# Fitting an antibody to a heavy-metal-associated domain

How do you grip a surface that offers charged side chains, exposed backbone and little hydrophobic bulk? That was the problem posed by the strands and neighbouring helix of a heavy-metal-associated domain-containing protein from a Chthoniobacterales bacterium. Every structure and binding effect here was computed, and nothing was measured.

The target: MDTKTVRLDIEGMTCGSCAASVKTALGKLDGVRNVRISFEQKGGTVEFDATKVDEARIVEAVNKAGFKAQQSQES

The starting antibody Fv: VH: EVQLVESGGGLVQPGGSLRLSCATSGFTFSRYWMSWVRQAPGKGLVWIGEVASDGKNTNYTPSLKDQFTISRDNAKNTLYLQMNSLRAEDTAVYYCTRPPPTTPNNGDAEFHYWGQGTLVTVSS VL: DIQMTQSPSSLSASVGDRVTITCRASQDVGDDLNWYQQKPGKAPKLLIYYADSLESGVPSRFSGSGSGTDFTFTISSLQPEDIATYYCQQDFSIFATFGQGTKLEIK

Predicted complex (target, then binder):
């Protein structure tokens, strides 16, 4: 198991139900361990097993759920 | 056996600083998020914040973020809480925790742990 | 911030009674709600996670239910050792929060 964390910027969430939808979509990915989402902060953090999933798949899952995600570029 | 042992609590004057430590054993510390929670005497539990397994991502209760810094040293299996500008309302027992994961298909949920806490008293 | 409101703040019940505590979230938290037990002088102990999943080693008289904003914690038959304060907690958001607690006493 190769555990990594990615911080996402997520546009298009307008309420808590939107954040719940994003979390549900990410929780269906094999290898995702922890997901925390905030619509107020327009983003979240995702812990995952890098042997099973990667940042691109995580971003893609959020986009397919109807939102616009990208990895945060801040250190 | 998983153990979390907090230390570094004690009496401190208002405006002072203190660093708490949480020594961990019995699990691969570098693979887990860690959190701090406090409880003032006779009061409820208050979540302070968390740090990701790699030490780079943190989240804090917004009202506390300017006062507290959570860090970790994965080589020493130790979690830290730096507390600054302490006030009387910061008097509490401080617990370190390994929180449950937030997804149902992760086996780590049944291994949620708390230390026994360390008391911080802020008094003049 | 997601605020968690427990009801009641305290209660007394007899051994063998069914005890119910509720927790309401200020916004949808899905199933990401945990229930903790804290006995006097002790650290909290997780009883229920994901709203309705029993933690390992926890007696089956404890249960949880609910989803979204309204959650219920139940002790089916109260035992003397269940004297404690009970807390709900959401861990859905990047800022986890606890309810204010429910103090349970035995008559």
């Amino acid at each position: 198991m190769d555990t990594k964390t990615v911080r996402l910027d997520i546009e298009g969430m307008t309420c808590g139900s939107c954040a719940a939808s994003v979390k549900t979509a990410l929780g269906k990915l094999d290898g995702v361990r922890n997901v925390r989402i905030s619509f107020e902060q327009k983003g979240g953090t995702v812990e995952f097993d890098a042997t099973k999933v990667d940042e691109a798949r995580i971003v893609e899952a959020v986009n397919k759920a109807g939102f616009k995600a990208q990895q945060s570029q801040e250190s | 056996e998983v153990q979390l042992v907090e230390s570094g609590g004690g009496l401190v004057q208002p405006g002072g600083s203190l660093r708490l430590s949480c020594a961990t054993s019995g699990f691969t510390f570098s693979r887990y998020w860690m959190s701090w929670v406090r409880q003032a005497p006779g009061k409820g539990l208050v979540w302070i914040g968390e740090v990701a397994s790699d030490g780079k991502n943190t989240n804090y209760t917004p009202s506390l973020k300017d006062q507290f810094t959570i860090s970790r040293d994965n080589a020493k299996n130790t979690l830290y809480l730096q507390m600054n500008s302490l006030r009387a309302e910061d008097t509490a027992v401080y617990y370190c925790t390994r929180p449950p994961p937030t997804t149902p298909n992760n086996g780590d949920a049944e291994f949620h742990y708390w230390g026994q806490g360390t008391l911080v008293t802020v008094s003049s | 911030d997601i605020q968690m409101t427990q009801s009641p703040s305290s209660l007394s019940a007899s051994v063998g009674d069914r005890v119910t505590i509720t927790c309401r979230a200020s916004q949808d938290v899905g199933d990401d709600l945990n229930w903790y037990q804290q006995k006097p002088g002790k650290a909290p102990k997780l009883l229920i996670y994901y709203a309705d999943s029993l933690e390992s080693g926890v007696p089956s008289r404890f249960s949880g239910s609910g989803s979204g904003t309204d959650f219920t914690f139940t002790i089916s038959s109260l035992q003397p050792e269940d004297i404690a304060t009970y807390y709900c907690q959401q861990d859905f958001s990047i800022f986890a929060t606890f309810g204010q607690g429910t103090k349970l006493e035995i008559k």

Antibody residues carry HC or LC, for heavy or light chain, and unprefixed residues belong to the target. Numbering runs sequentially along each chain.

## 1. LC I94Y

We begin in the third light-chain loop, where LC Ile94 lay against Arg36, Ser38, Gln41 and Gly44. With tyrosine there, the modelled interface improved greatly, and this candidate became the running best. The ring kept those contacts and added hydrogen bonds to Arg7 and the Gly44 backbone. A broad aromatic face probably covered this patch more fully.

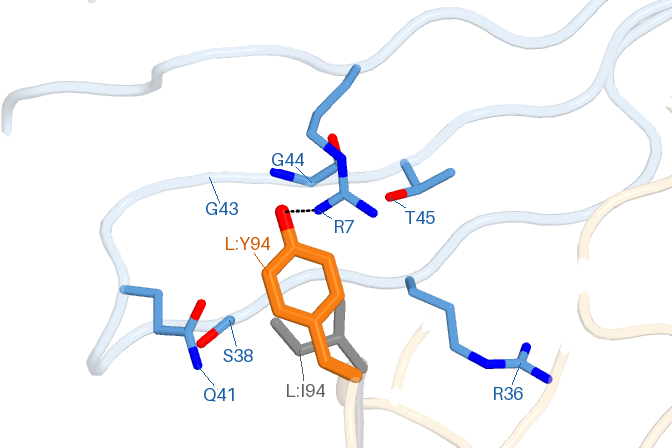
LC I94Y, with the old side chain gray, the new one orange, and target residues including Arg7, Arg36 and Gly44 blue. These views use one predicted model apiece and draw its polar contacts as dashes; only those that persist from model to model count as bonds in the text.

## 2. HC Y32V + N57S + P100R

HC Asn57 rested on Thr5, while HC Tyr32 and HC Pro100 grazed Arg33 and Asn34, respectively. The modelled interface deteriorated. None of the new residues made firm contact. Lost packing on Thr5 or a loop loosened by removing proline may have contributed.

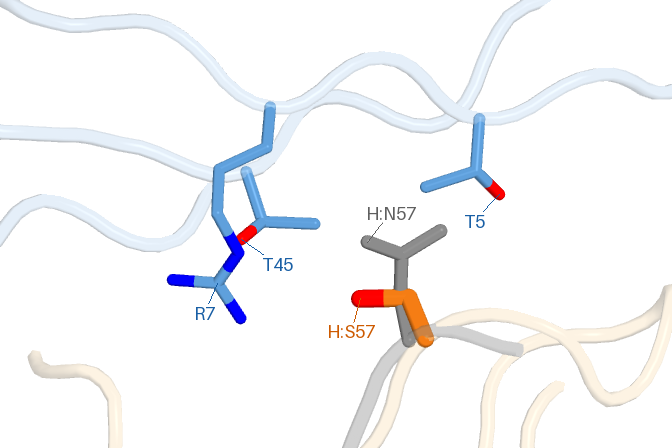
HC N57S beside Thr5, Arg7 and Thr45.

## 3. HC W33N

HC Trp33 spanned Asn34, Arg36, Thr45 and Glu47, hydrogen-bonding to the last. This lone replacement made the modelled interface deteriorate. Asparagine only brushed Asn34 and Glu47, apparently too small to bridge the strands as the indole had.

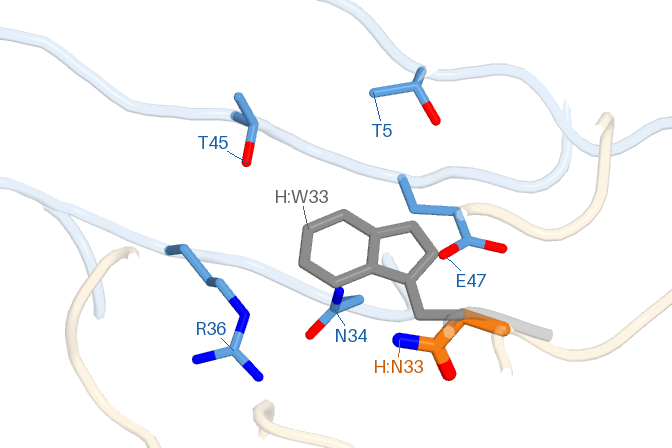
HC W33N facing Asn34, Arg36, Thr45 and Glu47.

## 4. HC E50K + LC Q27D

HC Glu50 formed a salt bridge with Arg36, and LC Gln27 skimmed Gly16, Phe39 and Glu40. Here the modelled interface deteriorated sharply. The antibody could not be placed reliably, leaving no contacts to read. Repulsion between lysine and Arg36 was a plausible cause, though not isolated.

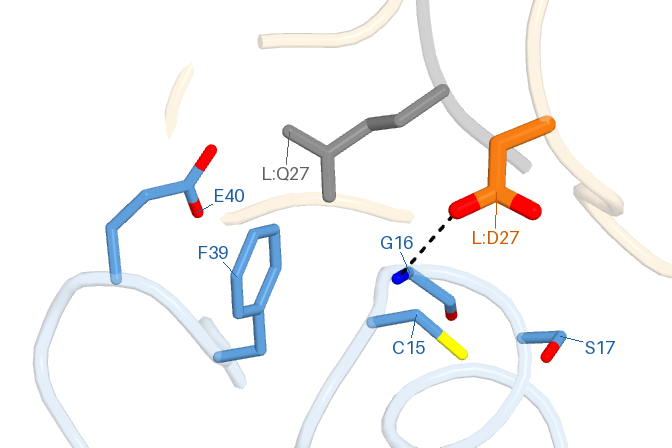
LC Q27D near Gly16, Phe39 and Glu40.

## 5. HC T102N + HC A109D + LC Y94F

HC Thr102 hydrogen-bonded to Asn34 and Val35, HC Ala109 had no lasting contact, and LC Tyr94 covered the patch around Ser38. The modelled interface improved greatly, and all three replacements entered the running best.

HC Asn102 kept both partners and added a bond from its backbone to Lys23. LC Phe94 gave up tyrosine's hydrogen bonds but extended its packing to Gly43. The hydroxyl thus seemed dispensable, although no single replacement could claim the gain.

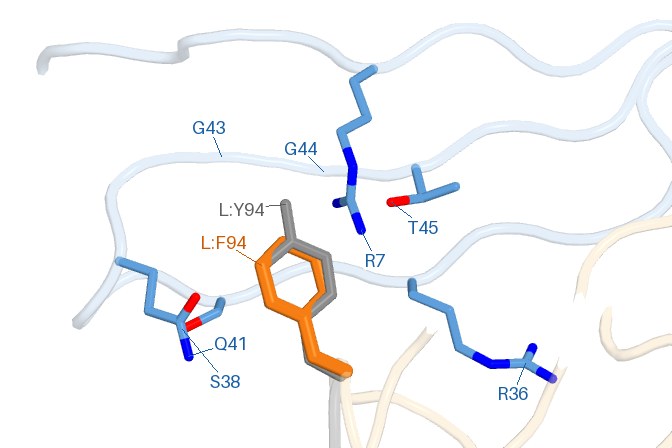
LC Y94F among Arg36, Ser38, Gln41, Gly43 and Gly44.

## 6. HC E110T + LC D91L

LC Asp91 hydrogen-bonded to Arg36 through its backbone, while HC Glu110 had no regular partner. The modelled interface deteriorated with this pair. Leucine leaned on Arg36 without that bond, and removing an acid near arginine may have cost more than packing repaid.

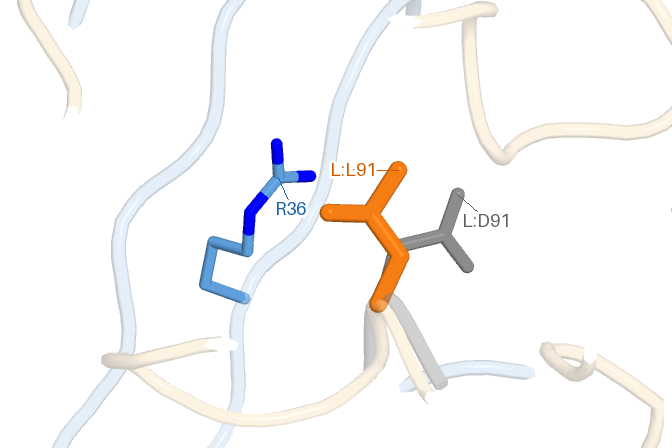
LC D91L next to Arg36.

## 7. LC Y50R + S93F

LC Tyr50 only just reached Lys23, and LC Ser93 brushed Arg36 and Ile37. The result was a steep deterioration of the modelled interface. Arginine found no stable partner and phenylalanine remained marginal, while the first light-chain loop lost packing on Ser17 and Phe39. Added bulk, or positive charge near Lys23, perhaps displaced it.

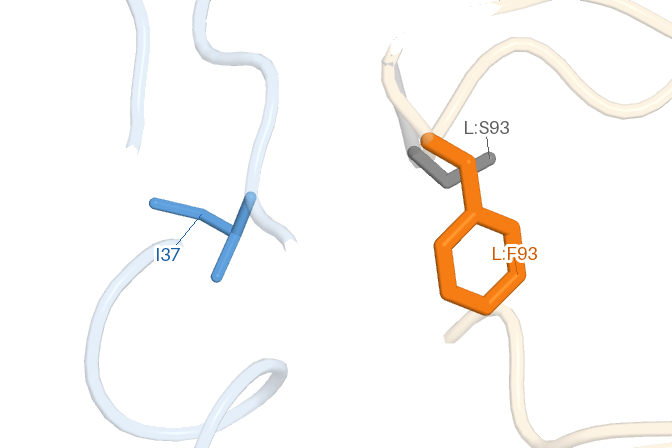
LC S93F beside Ile37.

## 8. HC W33A + HC N102T + LC F94L

HC Trp33 and LC Phe94 both lay across the strands, and HC Asn102 bonded to Lys23, Asn34 and Val35. The modelled interface deteriorated severely. Alanine hardly reached the target, threonine lost Lys23, and leucine lost Arg36 and Gly43. Removing two rings at once probably stripped away too much packing.

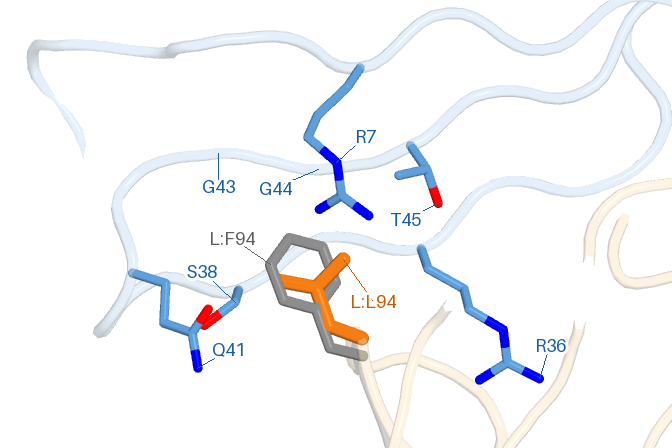
LC F94L with Arg36, Ser38, Gln41 and Gly43.

## 9. HC R31L + LC D28Q + LC S93I

HC Arg31 touched Met1 and Arg33, LC Asp28 met Gly16 and hydrogen-bonded to Ser17, and LC Ser93 grazed Arg36 and Ile37. Together, the replacements made the modelled interface deteriorate. Leucine kept Met1 and isoleucine stayed peripheral, but glutamine traded Ser17 for packing on Ala20. That lost bond, and another from HC Asn59 to Arg7, may have mattered.

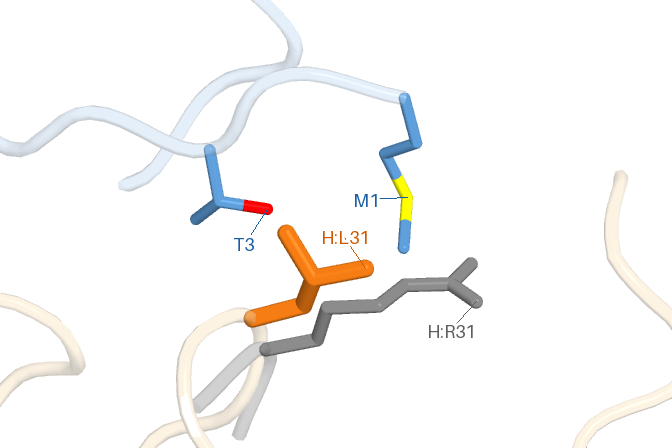
HC R31L near Met1 and Thr3.

## 10. HC R31E

What about reversing the charge of HC Arg31, which rested on Met1 and bonded through its backbone to Arg33? The modelled interface was essentially unchanged, and the running best stood. Glutamate still met Met1, its backbone now bonding to Thr3. Charge seemed to matter little at this edge.

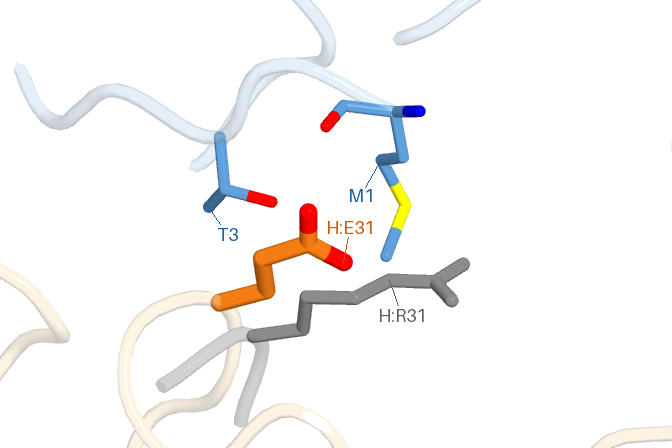
HC R31E near Met1 and Thr3.

## 11. HC N59W + HC P101G + LC Y50K

HC Asn59 hydrogen-bonded to Arg7, HC Pro101 skimmed Arg33 and Asn34, and LC Tyr50 brushed Lys23. This candidate's modelled interface deteriorated. Tryptophan settled on Thr45, and Arg7 lost its bonds to both this position and the HC Thr58 backbone. That loss was one suspect, alongside glycine's flexibility and lysine's charge.

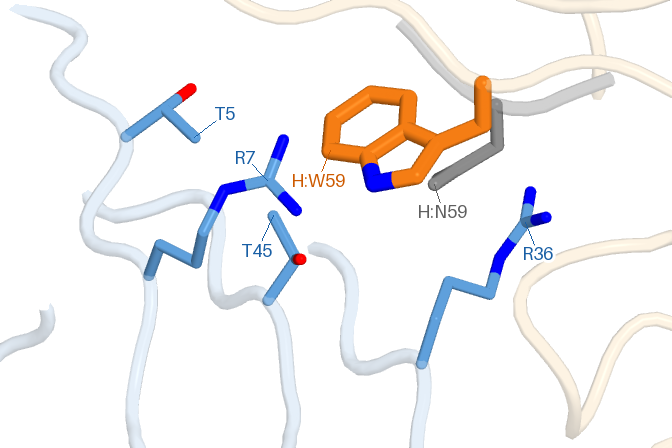
HC N59W among Thr5, Arg7, Arg36 and Thr45.

## 12. HC T103S

HC Thr103 sat against Gly27, Val32 and Arg33, bonding to the backbone of the latter two. The modelled interface held steady, and serine was not adopted. It preserved hydrogen bonds to both residues with less packing, suggesting that threonine's methyl group contributed little.

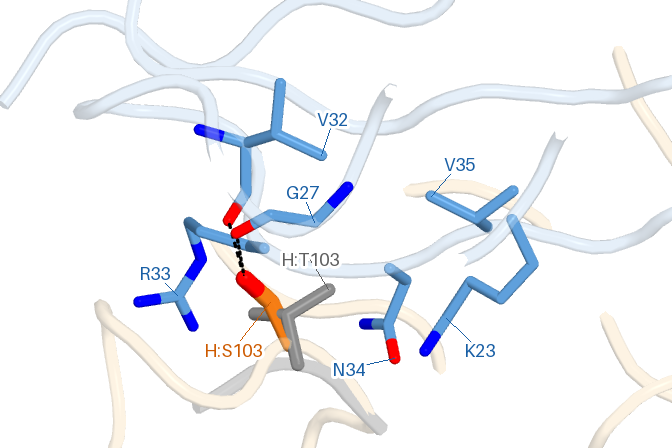
HC T103S beside Gly27, Val32 and Arg33.

## 13. LC S93A

LC Ser93 made only glancing contact with Arg36 and Ile37. Removing its hydroxyl left the modelled interface about the same, so the running best kept serine. Alanine touched the same pair just as lightly, implying that the hydroxyl did little work.

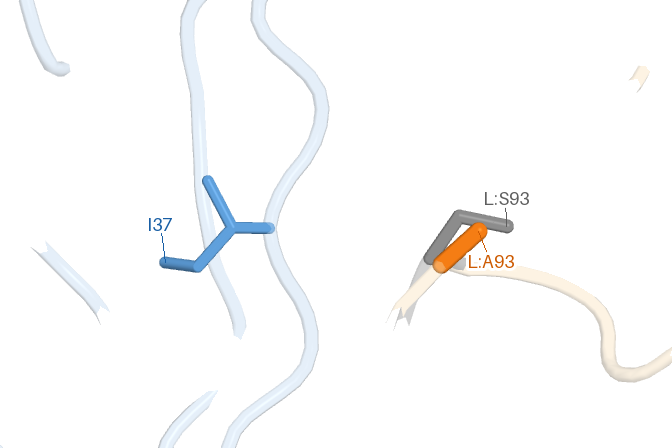
LC S93A beside Ile37.

## 14. LC D32K

On the target's helix, Lys23 formed a salt bridge with LC Asp32. When the acid became lysine, the modelled interface deteriorated sharply. The two lysines touched, but the bridge was gone, as was the bond from HC Asn102 to Lys23. Attraction had most likely become repulsion.

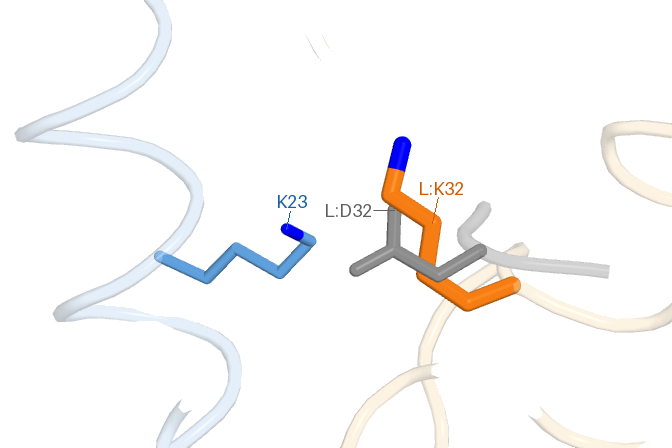
LC D32K facing Lys23.

## 15. LC D28Y

LC Asp28 lay against Gly16 and Ser17, hydrogen-bonding to the serine. Tyrosine made the modelled interface deteriorate. Like glutamine earlier, it contacted Gly16 and Ala20 but abandoned Ser17. A short acid probably suited the start of this helix better than a larger, neutral group.

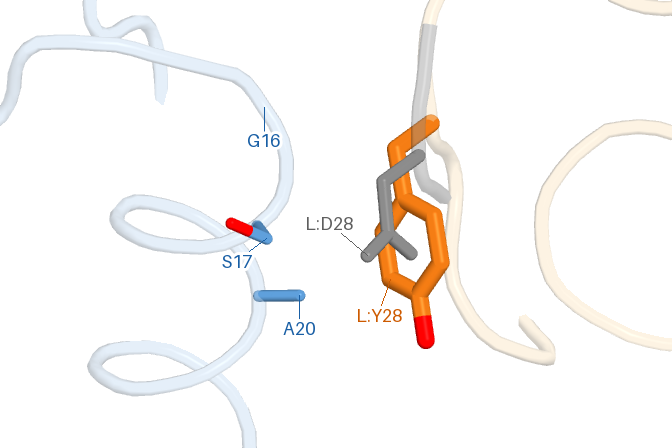
LC D28Y near Gly16, Ser17 and Ala20.

## 16. LC D32N + F94L

LC Asp32 paired with Lys23, while LC Phe94 covered Arg36, Ser38, Gln41, Gly43 and Gly44. A large deterioration of the modelled interface followed. Asparagine reduced the salt bridge to a hydrogen bond, leucine lost Gly43, and LC Asp28 let go of Ser17. The missing charge, the missing ring or both could have been responsible.

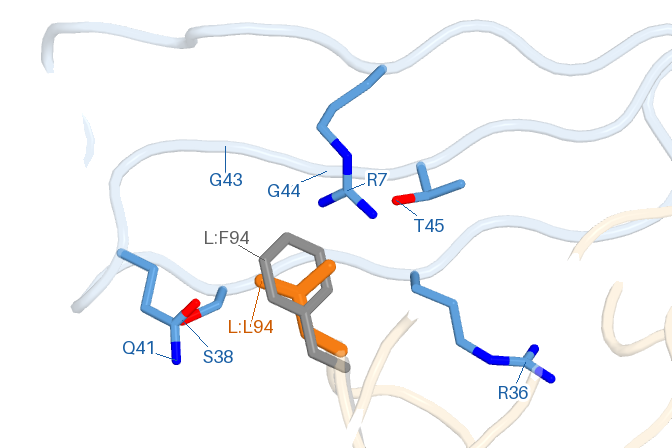
LC F94L among Arg36, Gln41, Gly43 and Gly44.

## 17. HC N59L + E110N

HC Asn59 bonded to Arg7, whereas HC Glu110 made no persistent contact. The modelled interface deteriorated. Leucine turned to Arg36 and, as with tryptophan, Arg7 lost its bonds here and at HC Thr58. This hinted at a need for a small polar group, although HC Asn59 was never replaced alone.

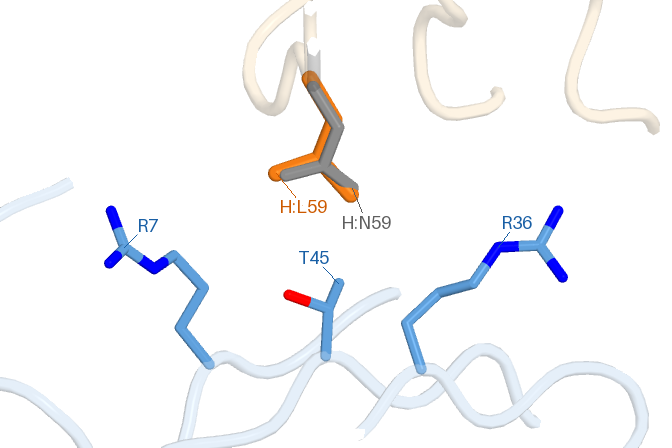
HC N59L with Arg7, Arg36 and Thr45.

## 18. LC S93D + A96L

LC Ser93 grazed Arg36 and Ile37, and LC Ala96 had no consistent contact. The modelled interface improved, and both replacements joined the running best. Leucine now reached Arg36, while aspartate lightly touched Arg36, Ile37 and Ser38. New packing, negative charge near the arginine or both may have helped.

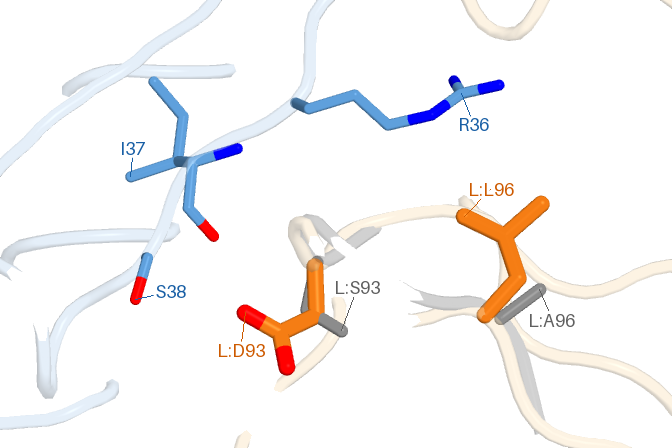
LC S93D + A96L beside Arg36, Ile37 and Ser38.

## What this target wants

Candidate 18 was the best overall, with a confidently modelled interface greatly improved over the start. It carried HC T102N + A109D and LC S93D + I94F + A96L.

Its sequence: VH: EVQLVESGGGLVQPGGSLRLSCATSGFTFSRYWMSWVRQAPGKGLVWIGEVASDGKNTNYTPSLKDQFTISRDNAKNTLYLQMNSLRAEDTAVYYCTRPPPNTPNNGDDEFHYWGQGTLVTVSS VL: DIQMTQSPSSLSASVGDRVTITCRASQDVGDDLNWYQQKPGKAPKLLIYYADSLESGVPSRFSGSGSGTDFTFTISSLQPEDIATYYCQQDFDFFLTFGQGTKLEIK

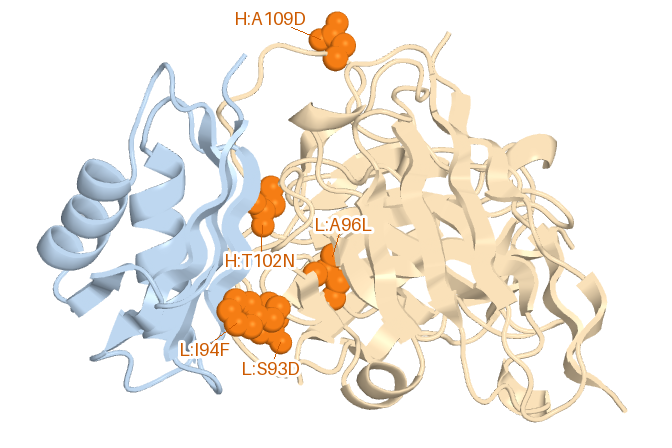
The final complex, with the target pale blue, the antibody pale orange and side chains that differ from the start as orange spheres.

So what should we take away? The predictions favored aromatic rings across the strands: tryptophan at HC 33, and tyrosine or phenylalanine at LC 94. Along the helix they favored short acids, with LC Asp32 at Lys23 and LC Asp28 at Ser17. LC Phe92 also packed there, but was never varied.

Less certainly, because these positions changed only in groups, they favored surrounding Arg36 with HC Glu50, LC Asp91, LC Asp93 and LC Leu96. The same caution applied to the hydrogen-bonding asparagines at HC 59 and HC 102. There was room for a charge reversal at HC 31, serine at HC 103 and alanine at LC 93.

The predictions argued against positive charge facing Lys23 and probably Arg36, against shrinking the aromatic anchors, and against trading a well-placed hydrogen bond at Ser17 or Arg7 for a bulkier side chain.